Student: The target is a DUF4176 domain-containing protein from Lachnospiraceae: MNDNYLKLGSVFMQKTPNTMPLMVVGYLPVHPDTEEMYDYLVVLYPQGWISENSLLMIDHEEVGEVLFGGYFDEKTDEVMSKIQALE

The starting nanobody, numbered sequentially along its chain, is: QVQLVESGGGLVQAGGSLRLSCAASGSIASVNVMGWYRQAPGKQRELVAAIFGGIIPLYADSVKGRFTISRDNAKNTVYLQMNSLKPGDTAVYYCNLYQFEDYRLKAYWGQGTQVTVSS

The two are predicted to dock like this:
């Protein structure tokens, strides 16, 4: 179950030590060359998006400590339901 | 590949100052973050300071007000001015660069420079 799927705007550390915080900005990105799908599209925190060269694709198993859980309401639940349906 | 070369470490008395430098060379992307980490014996490596876009510094709480990070973007060189040094600042200081490669964050590390603060 993906009950801990990060919300938009969540800030987290990767499990790899000595890395910068990341912020969730999207879901289910697809790598343009390999066509591999990931769980999250993320940017560096606090600098955010600068260009297409500042976007990262991360799987949920890479998520370590969550520093901030992001905004949540009923619209969030609708998106999470659609993501679960794709699994 | 990216190469990082640190300099400026050494032995200094408590209350003294040191300035570390780190020059980055190689295939450096336009979006990157340079900074300094340190590791004392028996402890985990910890962030000391980082600088985004050559302008926006971030500091560990233990060094705020005493250390200043700056960067010369034209030379891809980052500096750490360390004032009011304490014995607790004794560590190996590592220069670091993060950059984006194929939608992943790639880290590069220097070899480290020893800083020893005597009482």
């Amino acid at each position: 179950m993906n009950d801990n799927y990060l919300k938009l705007g969540s800030v987290f550390m990767q499990k790899t030590p000595n890395t910068m915080p990341l912020m969730v900005v999207g879901y289910l990105p697809v790598h343009p060359d390999t066509e591999e799908m990931y769980d999250y599209l993320v940017v560096l925190y606090p600098q955010g998006w600068i260009s297409e060269n500042s976007l990262l694709m991360i799987d949920h198993e890479e998520v370590g400590e969550v520093l901030f859980g992001g905004y949540f309401d009923e619209k969030t639940d609708e998106v999470m339901s659609k993501i679960q349906a794709l699994e | 590949q990216v190469q990082l070369v640190e300099s400026g470490g050494g032995l200094v008395q408590a209350g003294g100052s040191l300035r570390l430098s780190c020059a980055a060379s190689g295939s450096i992307a336009s979006v990157n973050v340079m900074g300094w980490y340190r590791q004392a014996p028996g402890k985990q490596r910890e962030l000391v300071a980082a600088i985004f876009g050559g302008i926006i510094p971030l500091y560990a709480d233990s060094v705020k007000g005493r250390f200043t990070i700056s960067r010369d973007n034209a030379k891809n060189t980052v500096y750490l001015q360390m004032n009011s040094l304490k014995p607790g600042d004794t560590a190996v200081y590592y220069c670091n660069l993060y950059q984006f490669e194929d939608y992943r964050l790639k880290a590069y590390w220097g070899q480290g420079t020893q800083v020893t603060v005597s009482s």

All structures and binding effects here are computed, and none has been tested experimentally.

What happens in the first round, with Arg104Thr and Leu105Val in the binder's CDR3?

Tutor: Predicted affinity is lower, so the starting design remains the running best. Both side chains become shorter and one loses its positive charge, but neither design has a reliable placement on the target, so contacts cannot explain the drop.

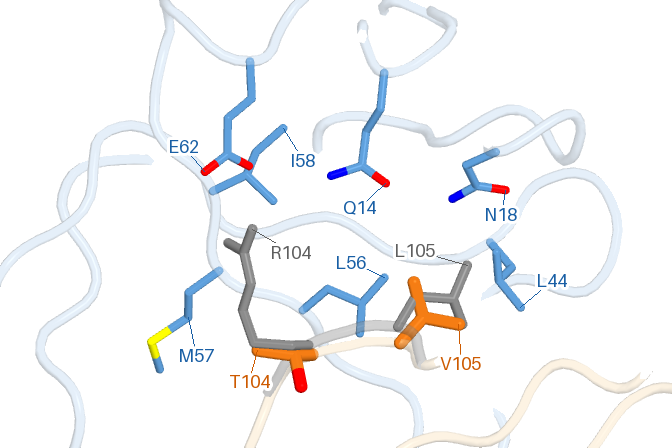
Arg104Thr and Leu105Val near target Leu56, Met57 and Glu62, with old side chains gray, new ones orange and target residues blue. Throughout, dashed lines are the polar contacts of just the one model drawn; only those that persist from model to model count as bonds in the text.

Student: What about Phe100Met, also in CDR3?

Tutor: Predicted binding is essentially unchanged, and the edit is not kept. A flexible hydrophobic chain replaces the ring, and the binder's position remains uncertain.

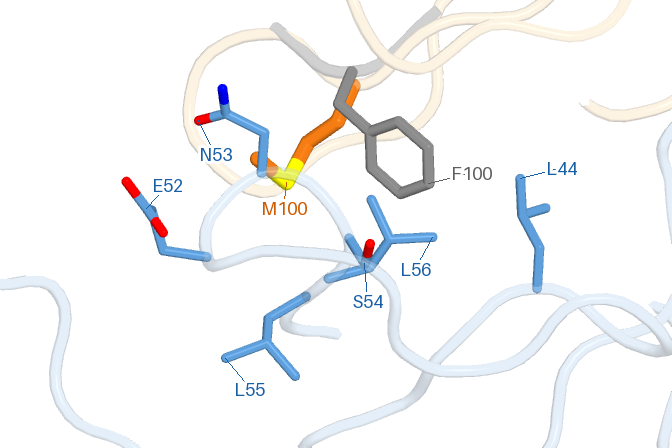
Phe100Met with target Leu44, Asn53 and Leu56.

Student: And Ile56Leu in CDR2?

Tutor: It comes out ahead in the prediction and becomes the running best. The model now finds a credible binding position, with binder Leu56 resting against target Gln47. Moving the side-chain branch outward may improve the fit, though there are no dependable earlier contacts to compare.

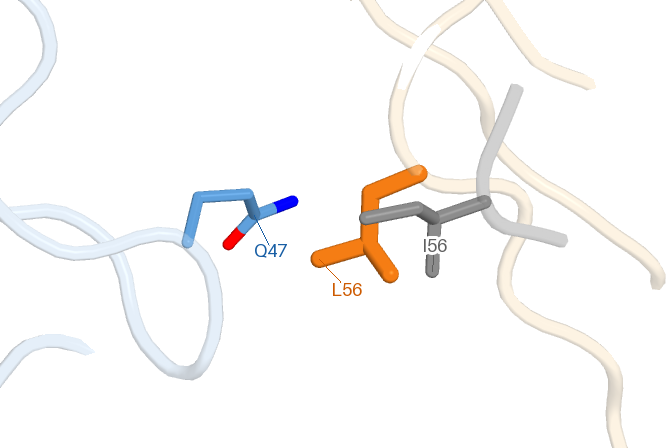
Ile56Leu with target Gln47.

Student: What does Asp102Glu do in CDR3?

Tutor: Predicted binding is much weaker, and the edit is dropped. Binder Asp102 touches and hydrogen-bonds to target His31, while lying near the similarly charged target Asp33. Glutamate keeps that charge and adds length, which may spoil the bond; the complex is no longer reliably placed.

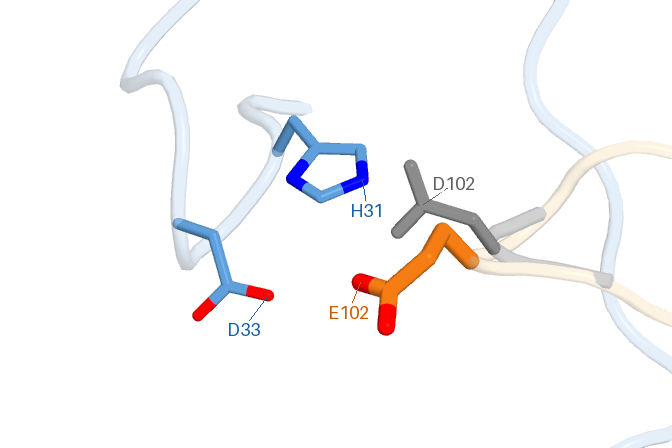
Asp102Glu with target His31 and Asp33.

Student: And Asp102Pro?

Tutor: This is a far poorer predicted binder, also discarded, with no trustworthy placement. Proline removes the charge, but its side chain cannot hydrogen-bond to target His31, and it restricts the loop's backbone. Either could be costly.

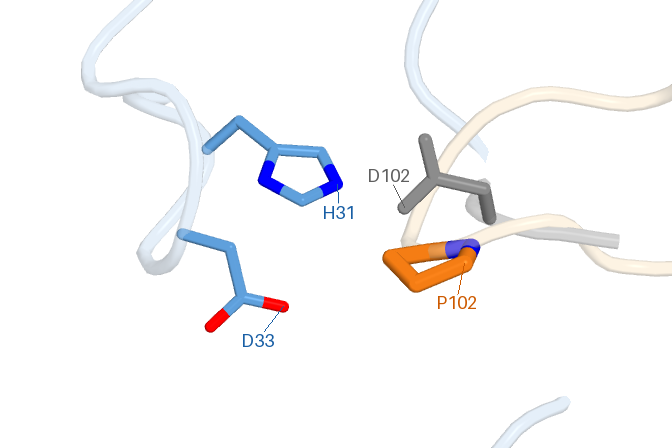
Asp102Pro with target His31 and Asp33.

Student: How do Tyr98Leu, Phe100Ala and Asp102Asn fare together in CDR3?

Tutor: Predicted affinity is much higher, giving a new running best. Binder Asn102 keeps the bond to target His31 without a negative charge beside Asp33. Leu98 still lies against target Thr19 and Met20, despite losing tyrosine's hydrogen bonds to the target backbone. Ala100 retains only target Leu56 from the ring's broad patch, while binder Ser30 and Val31 gain contact with target Asn53. Less repulsion and less crowding are both plausible, but no edit can be credited alone.

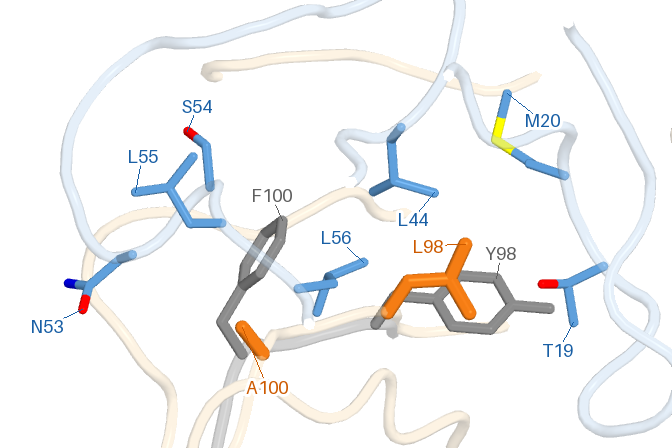
Phe100Ala and Tyr98Leu with target Thr19, Met20 and Leu56.

Student: What about Phe52His in CDR2, with Asn102Gln?

Tutor: The pair falls behind in the prediction and is left out. Binder Phe52 covers target Met20, Pro46 and Gln47, whereas the more polar histidine meets Ile50 instead. Gln102 only grazes target His31 and loses the hydrogen bond. As with glutamate, the extra length may fit poorly.

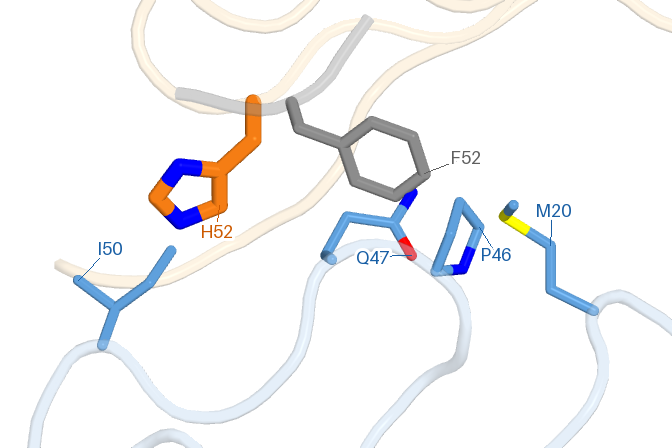
Phe52His with target Met20, Pro46, Gln47 and Ile50.

Student: And Leu98Arg, Asn102Leu and Arg104Asn?

Tutor: Predicted binding is far weaker, so none is kept. No dependable placement remains, so the explanation rests on the old contacts. Position 98 acquires a charge where it met target Met20, and Leu102 cannot offer the bond to His31. Asn104 also lacks the charge and reach of Arg104, which forms a salt bridge with target Glu62 and hydrogen-bonds to the Met57 backbone.

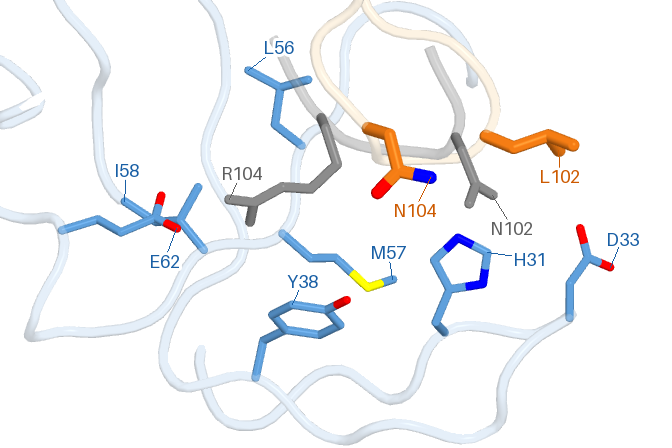
Arg104Asn and Asn102Leu with target His31, Met57 and Glu62.

Student: What comes of Phe52Pro, Tyr103Lys and Arg104Leu?

Tutor: They come out far behind in the prediction and are dropped, with the binder's position again uncertain. Binder Tyr103 normally lies across target His31, Pro32, Glu52, Leu55 and Met57, a surface that probably suits a ring better than lysine. The Phe52 ring and the charge facing target Glu62 disappear too, so the cause cannot be separated.

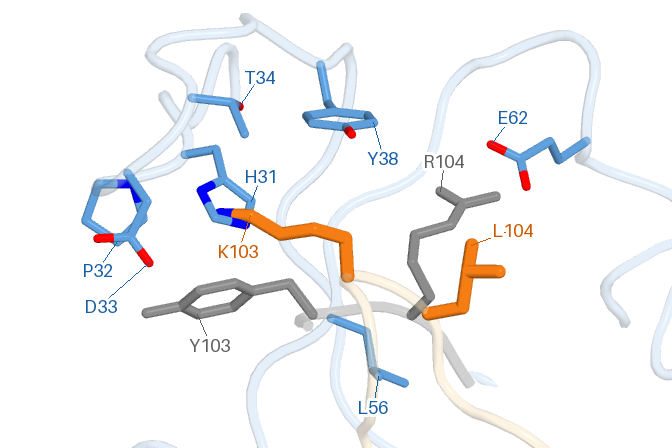
Tyr103Lys and Arg104Leu, laid onto the earlier design's pose, with target His31, Pro32 and Glu62.

Student: What does Tyr103Gln do alone?

Tutor: Predicted affinity is much lower, and tyrosine stays. Glutamine preserves the backbone-to-backbone hydrogen bond with target Met57 and makes a bond to His31. However, it loses contact with target Pro32 and Leu55, along with the hydrogen bond to Glu52. A new polar contact apparently cannot replace the ring's broad coverage.

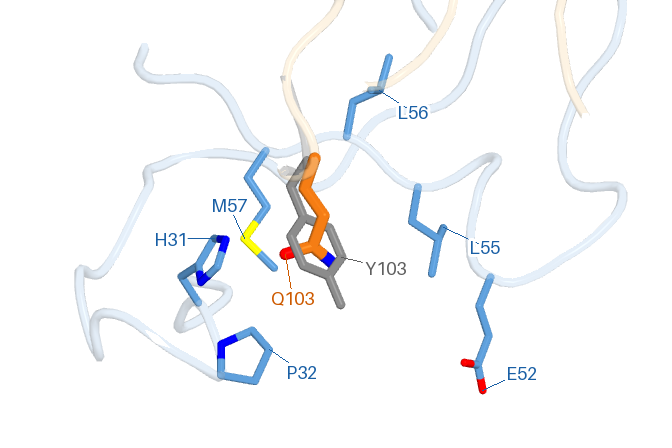
Tyr103Gln with target His31, Pro32, Glu52 and Met57.

Student: How about Gly53Ser and Ile55Gly in CDR2?

Tutor: This is a better predicted binder and becomes the running best. Neither position touches the target consistently, before or after, and the contacts of binder Ser30 with target Asn53 and binder Val31 with target Ile50 are lost. Contacts do not explain the gain, although relocating a glycine might ease the loop's shape.

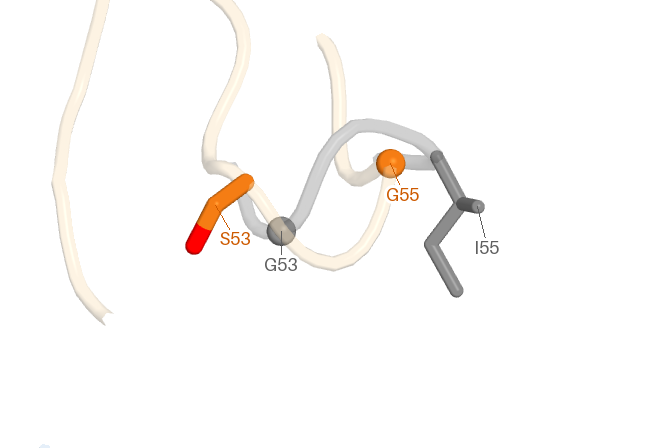
Gly53Ser and Ile55Gly, with no target residue close enough to draw.

Student: And Ala100Leu with Tyr103Phe?

Tutor: Predicted binding is weaker, so both are set aside. Phe103 keeps the contacts tyrosine makes in the running best. Leu100 presses against target Leu44, Ser54 and Leu56, where alanine only brushes the surface, while binder Leu98 shifts from target Thr19 to Pro17. Added bulk may displace the loop, but the missing hydroxyl could matter too.

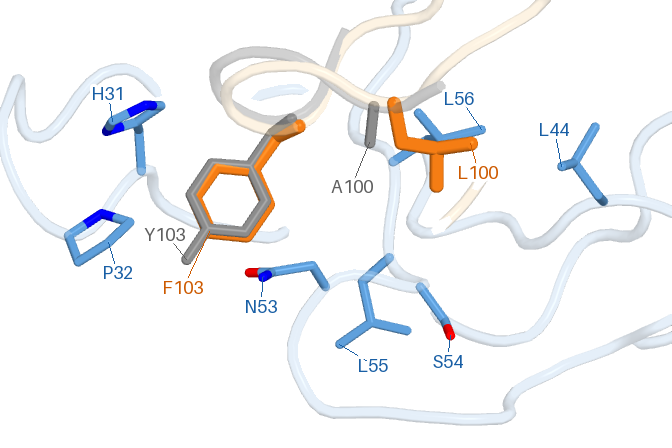
Tyr103Phe and Ala100Leu with target His31, Pro32, Leu44 and Leu56.

Student: What happens with Leu56Glu and Leu105Tyr?

Tutor: The result is a much poorer predicted binder, and neither edit stays. Binder Glu56 loses leucine's contact with target Gln47. Tyr105 keeps target Leu44 and Leu56 but loses Pro17, and binder Phe52 leaves target Met20. Both sites may prefer a compact hydrophobic side chain.

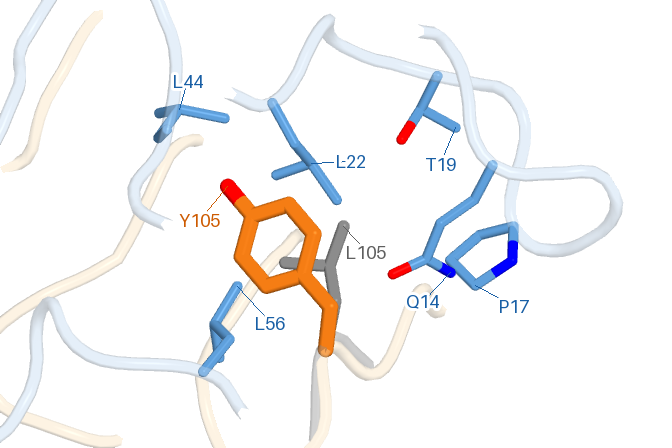
Leu105Tyr with target Pro17, Leu44 and Leu56.

Student: And Ala50Thr in CDR2, with Tyr103Met?

Tutor: Predicted affinity falls a long way, and the pair is rejected. Thr50, like alanine, only skims target Met20. Met103 reaches the same target residues as tyrosine, but binder Asn102 loses its hydrogen bond to target His31. The rigid ring may help position its neighbour, though threonine could also contribute.

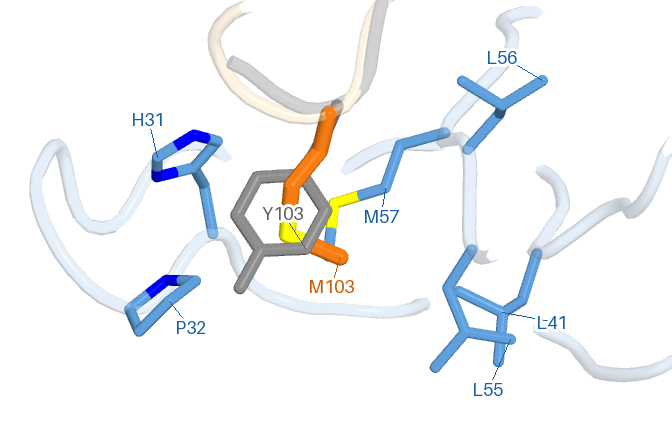
Tyr103Met with target His31, Pro32, Leu55 and Met57.

Student: What about Leu58Val in CDR2, with Arg104Lys?

Tutor: They come out ahead in the prediction, making a new running best. Val58 still meets target Pro46. Lys104 preserves the Glu62 salt bridge and the bond to the Met57 backbone, and adds contact with target Tyr38. Binder Val31, Ala50 and Phe52 also settle against target Ile50, Met20 and Leu44, respectively. The smaller side chains may allow closer seating, though their shares are unknown.

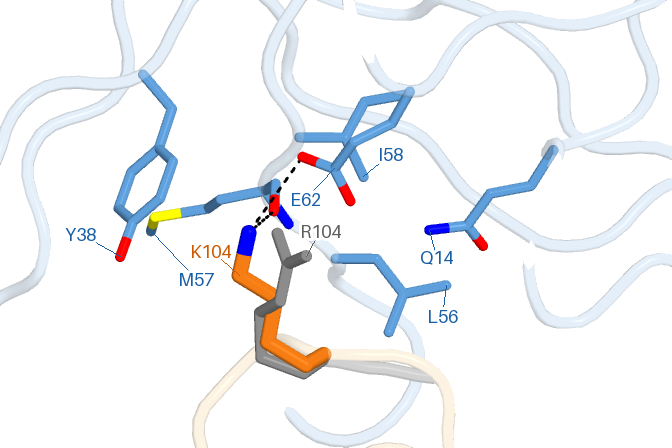
Arg104Lys with target Tyr38, Met57 and Glu62.

Student: How does Ala100Val fare?

Tutor: Predicted affinity is lower, so alanine stays. Valine contacts target Leu56 more firmly, but binder Ala50, Leu98 and Asn102 lose packing against target Met20, Thr19 and His31, respectively. Despite some new contacts elsewhere, the larger side chain seems to disturb the surrounding fit.

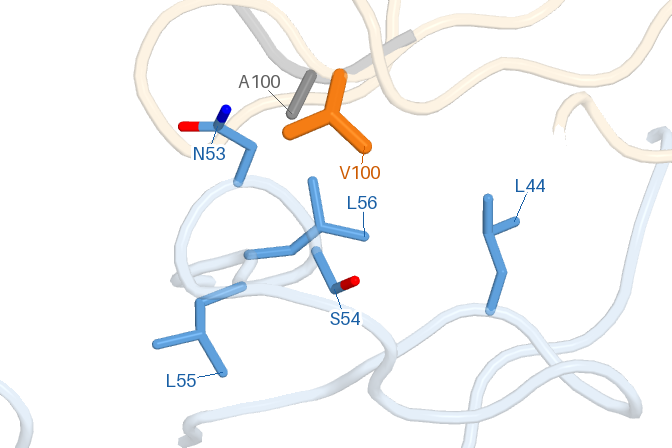
Ala100Val with target Asn53, Leu55 and Leu56.

Student: And Val31Phe in CDR1, with Leu105Asn?

Tutor: This pair ends up behind in the prediction and is not carried forward. Phe31 adds target Leu44 and Ser54 to valine's Ile50 and Asn53. Asn105 gains a hydrogen bond to target Gln14 but loses Leu44. Placing a polar group against a hydrophobic patch may cost more than that bond returns, or the ring may be too bulky.

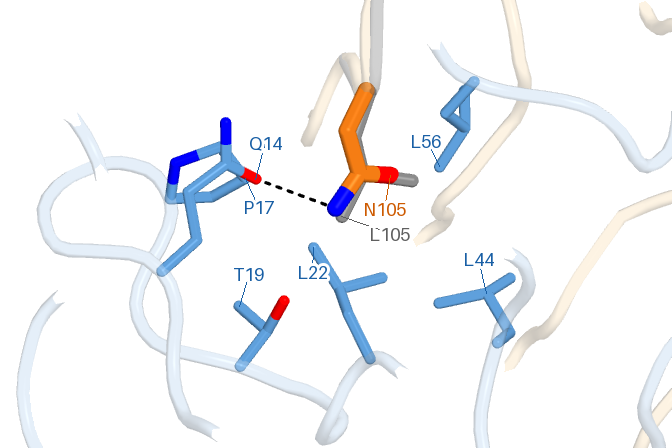
Leu105Asn with target Gln14, Pro17, Leu44 and Leu56.

Student: What do Ala100Val, Tyr103Leu and Leu105Ile do together?

Tutor: Predicted binding is much weaker, and all are dropped. Ile105 keeps leucine's partners, while Val100 presses on target Asn53 and Leu56. Leu103 loses target Leu55 and the hydrogen bond to Glu52, and binder Asn102 loses packing against target His31. Valine already hurts alone, and removing the ring probably adds to the cost.

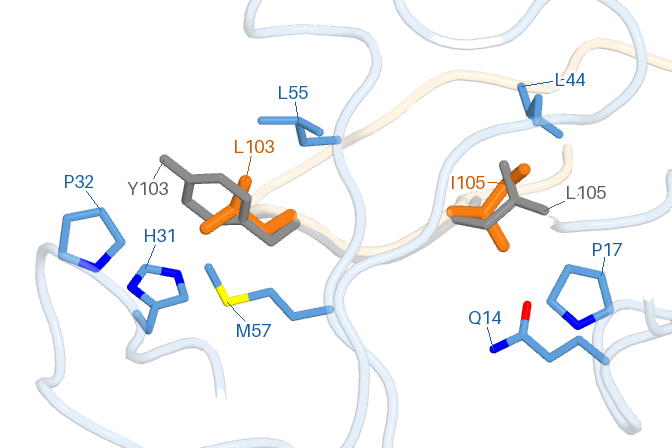
Tyr103Leu and Leu105Ile with target Pro17, His31, Leu44 and Met57.

Student: And Ala100Leu by itself?

Tutor: It is a far poorer predicted binder, so the running best stands. Leucine contacts target Ser54, Leu55 and Leu56, but binder Tyr103 loses target Glu52, and Asn102 again loses packing against His31. Filling this space appears to unsettle more useful neighbours.

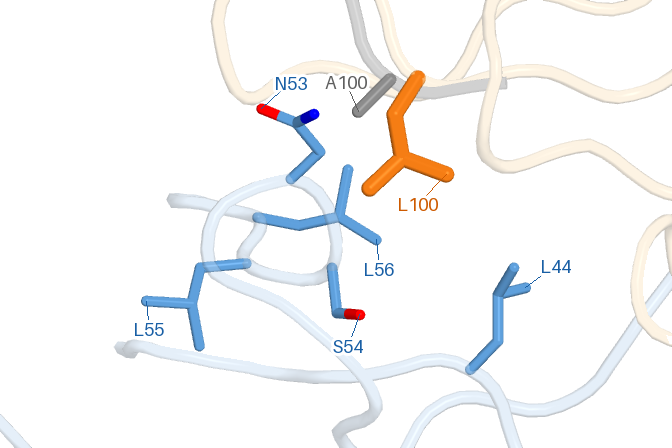
Ala100Leu with target Ser54, Leu55 and Leu56.

Student: Which design is best overall?

Tutor: The one from round 15, whose predicted affinity is far higher than the start's, with a confidently modelled interface. It carries Gly53Ser, Ile55Gly, Ile56Leu, Leu58Val, Tyr98Leu, Phe100Ala, Asp102Asn and Arg104Lys: QVQLVESGGGLVQAGGSLRLSCAASGSIASVNVMGWYRQAPGKQRELVAAIFSGGLPVYADSVKGRFTISRDNAKNTVYLQMNSLKPGDTAVYYCNLLQAENYKLKAYWGQGTQVTVSS

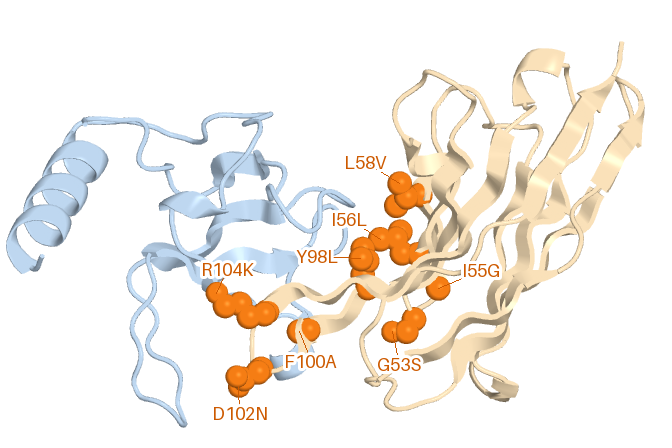
The final complex, with the target pale blue, the binder pale orange and side chains that differ from the start as orange spheres.

Student: So what does this target want from a binder?

Tutor: The predictions favor a closely fitted CDR3. That means a short, neutral hydrogen-bonding residue at 102 for target His31, tyrosine at 103 across Pro32, Glu52, Leu55 and Met57, and a positive side chain at 104 for Glu62. Binder Leu98 covers target Thr19 and Met20, while Leu105 covers target Pro17, Leu44 and Leu56.

In CDR2, they favor hydrophobic Phe52, Leu56 and Val58 around target Pro46 and Gln47. Binder Val31 adds contact with target Ile50 and Asn53, and framework Tyr37 and Trp109 meet target Thr19.

They disfavor enlarging binder Ala100, replacing the ring at 103, or putting a longer or acidic residue at 102. Removing the charge at 104 or making the hydrophobic positions polar also looks unfavorable, although those changes appear only alongside other edits.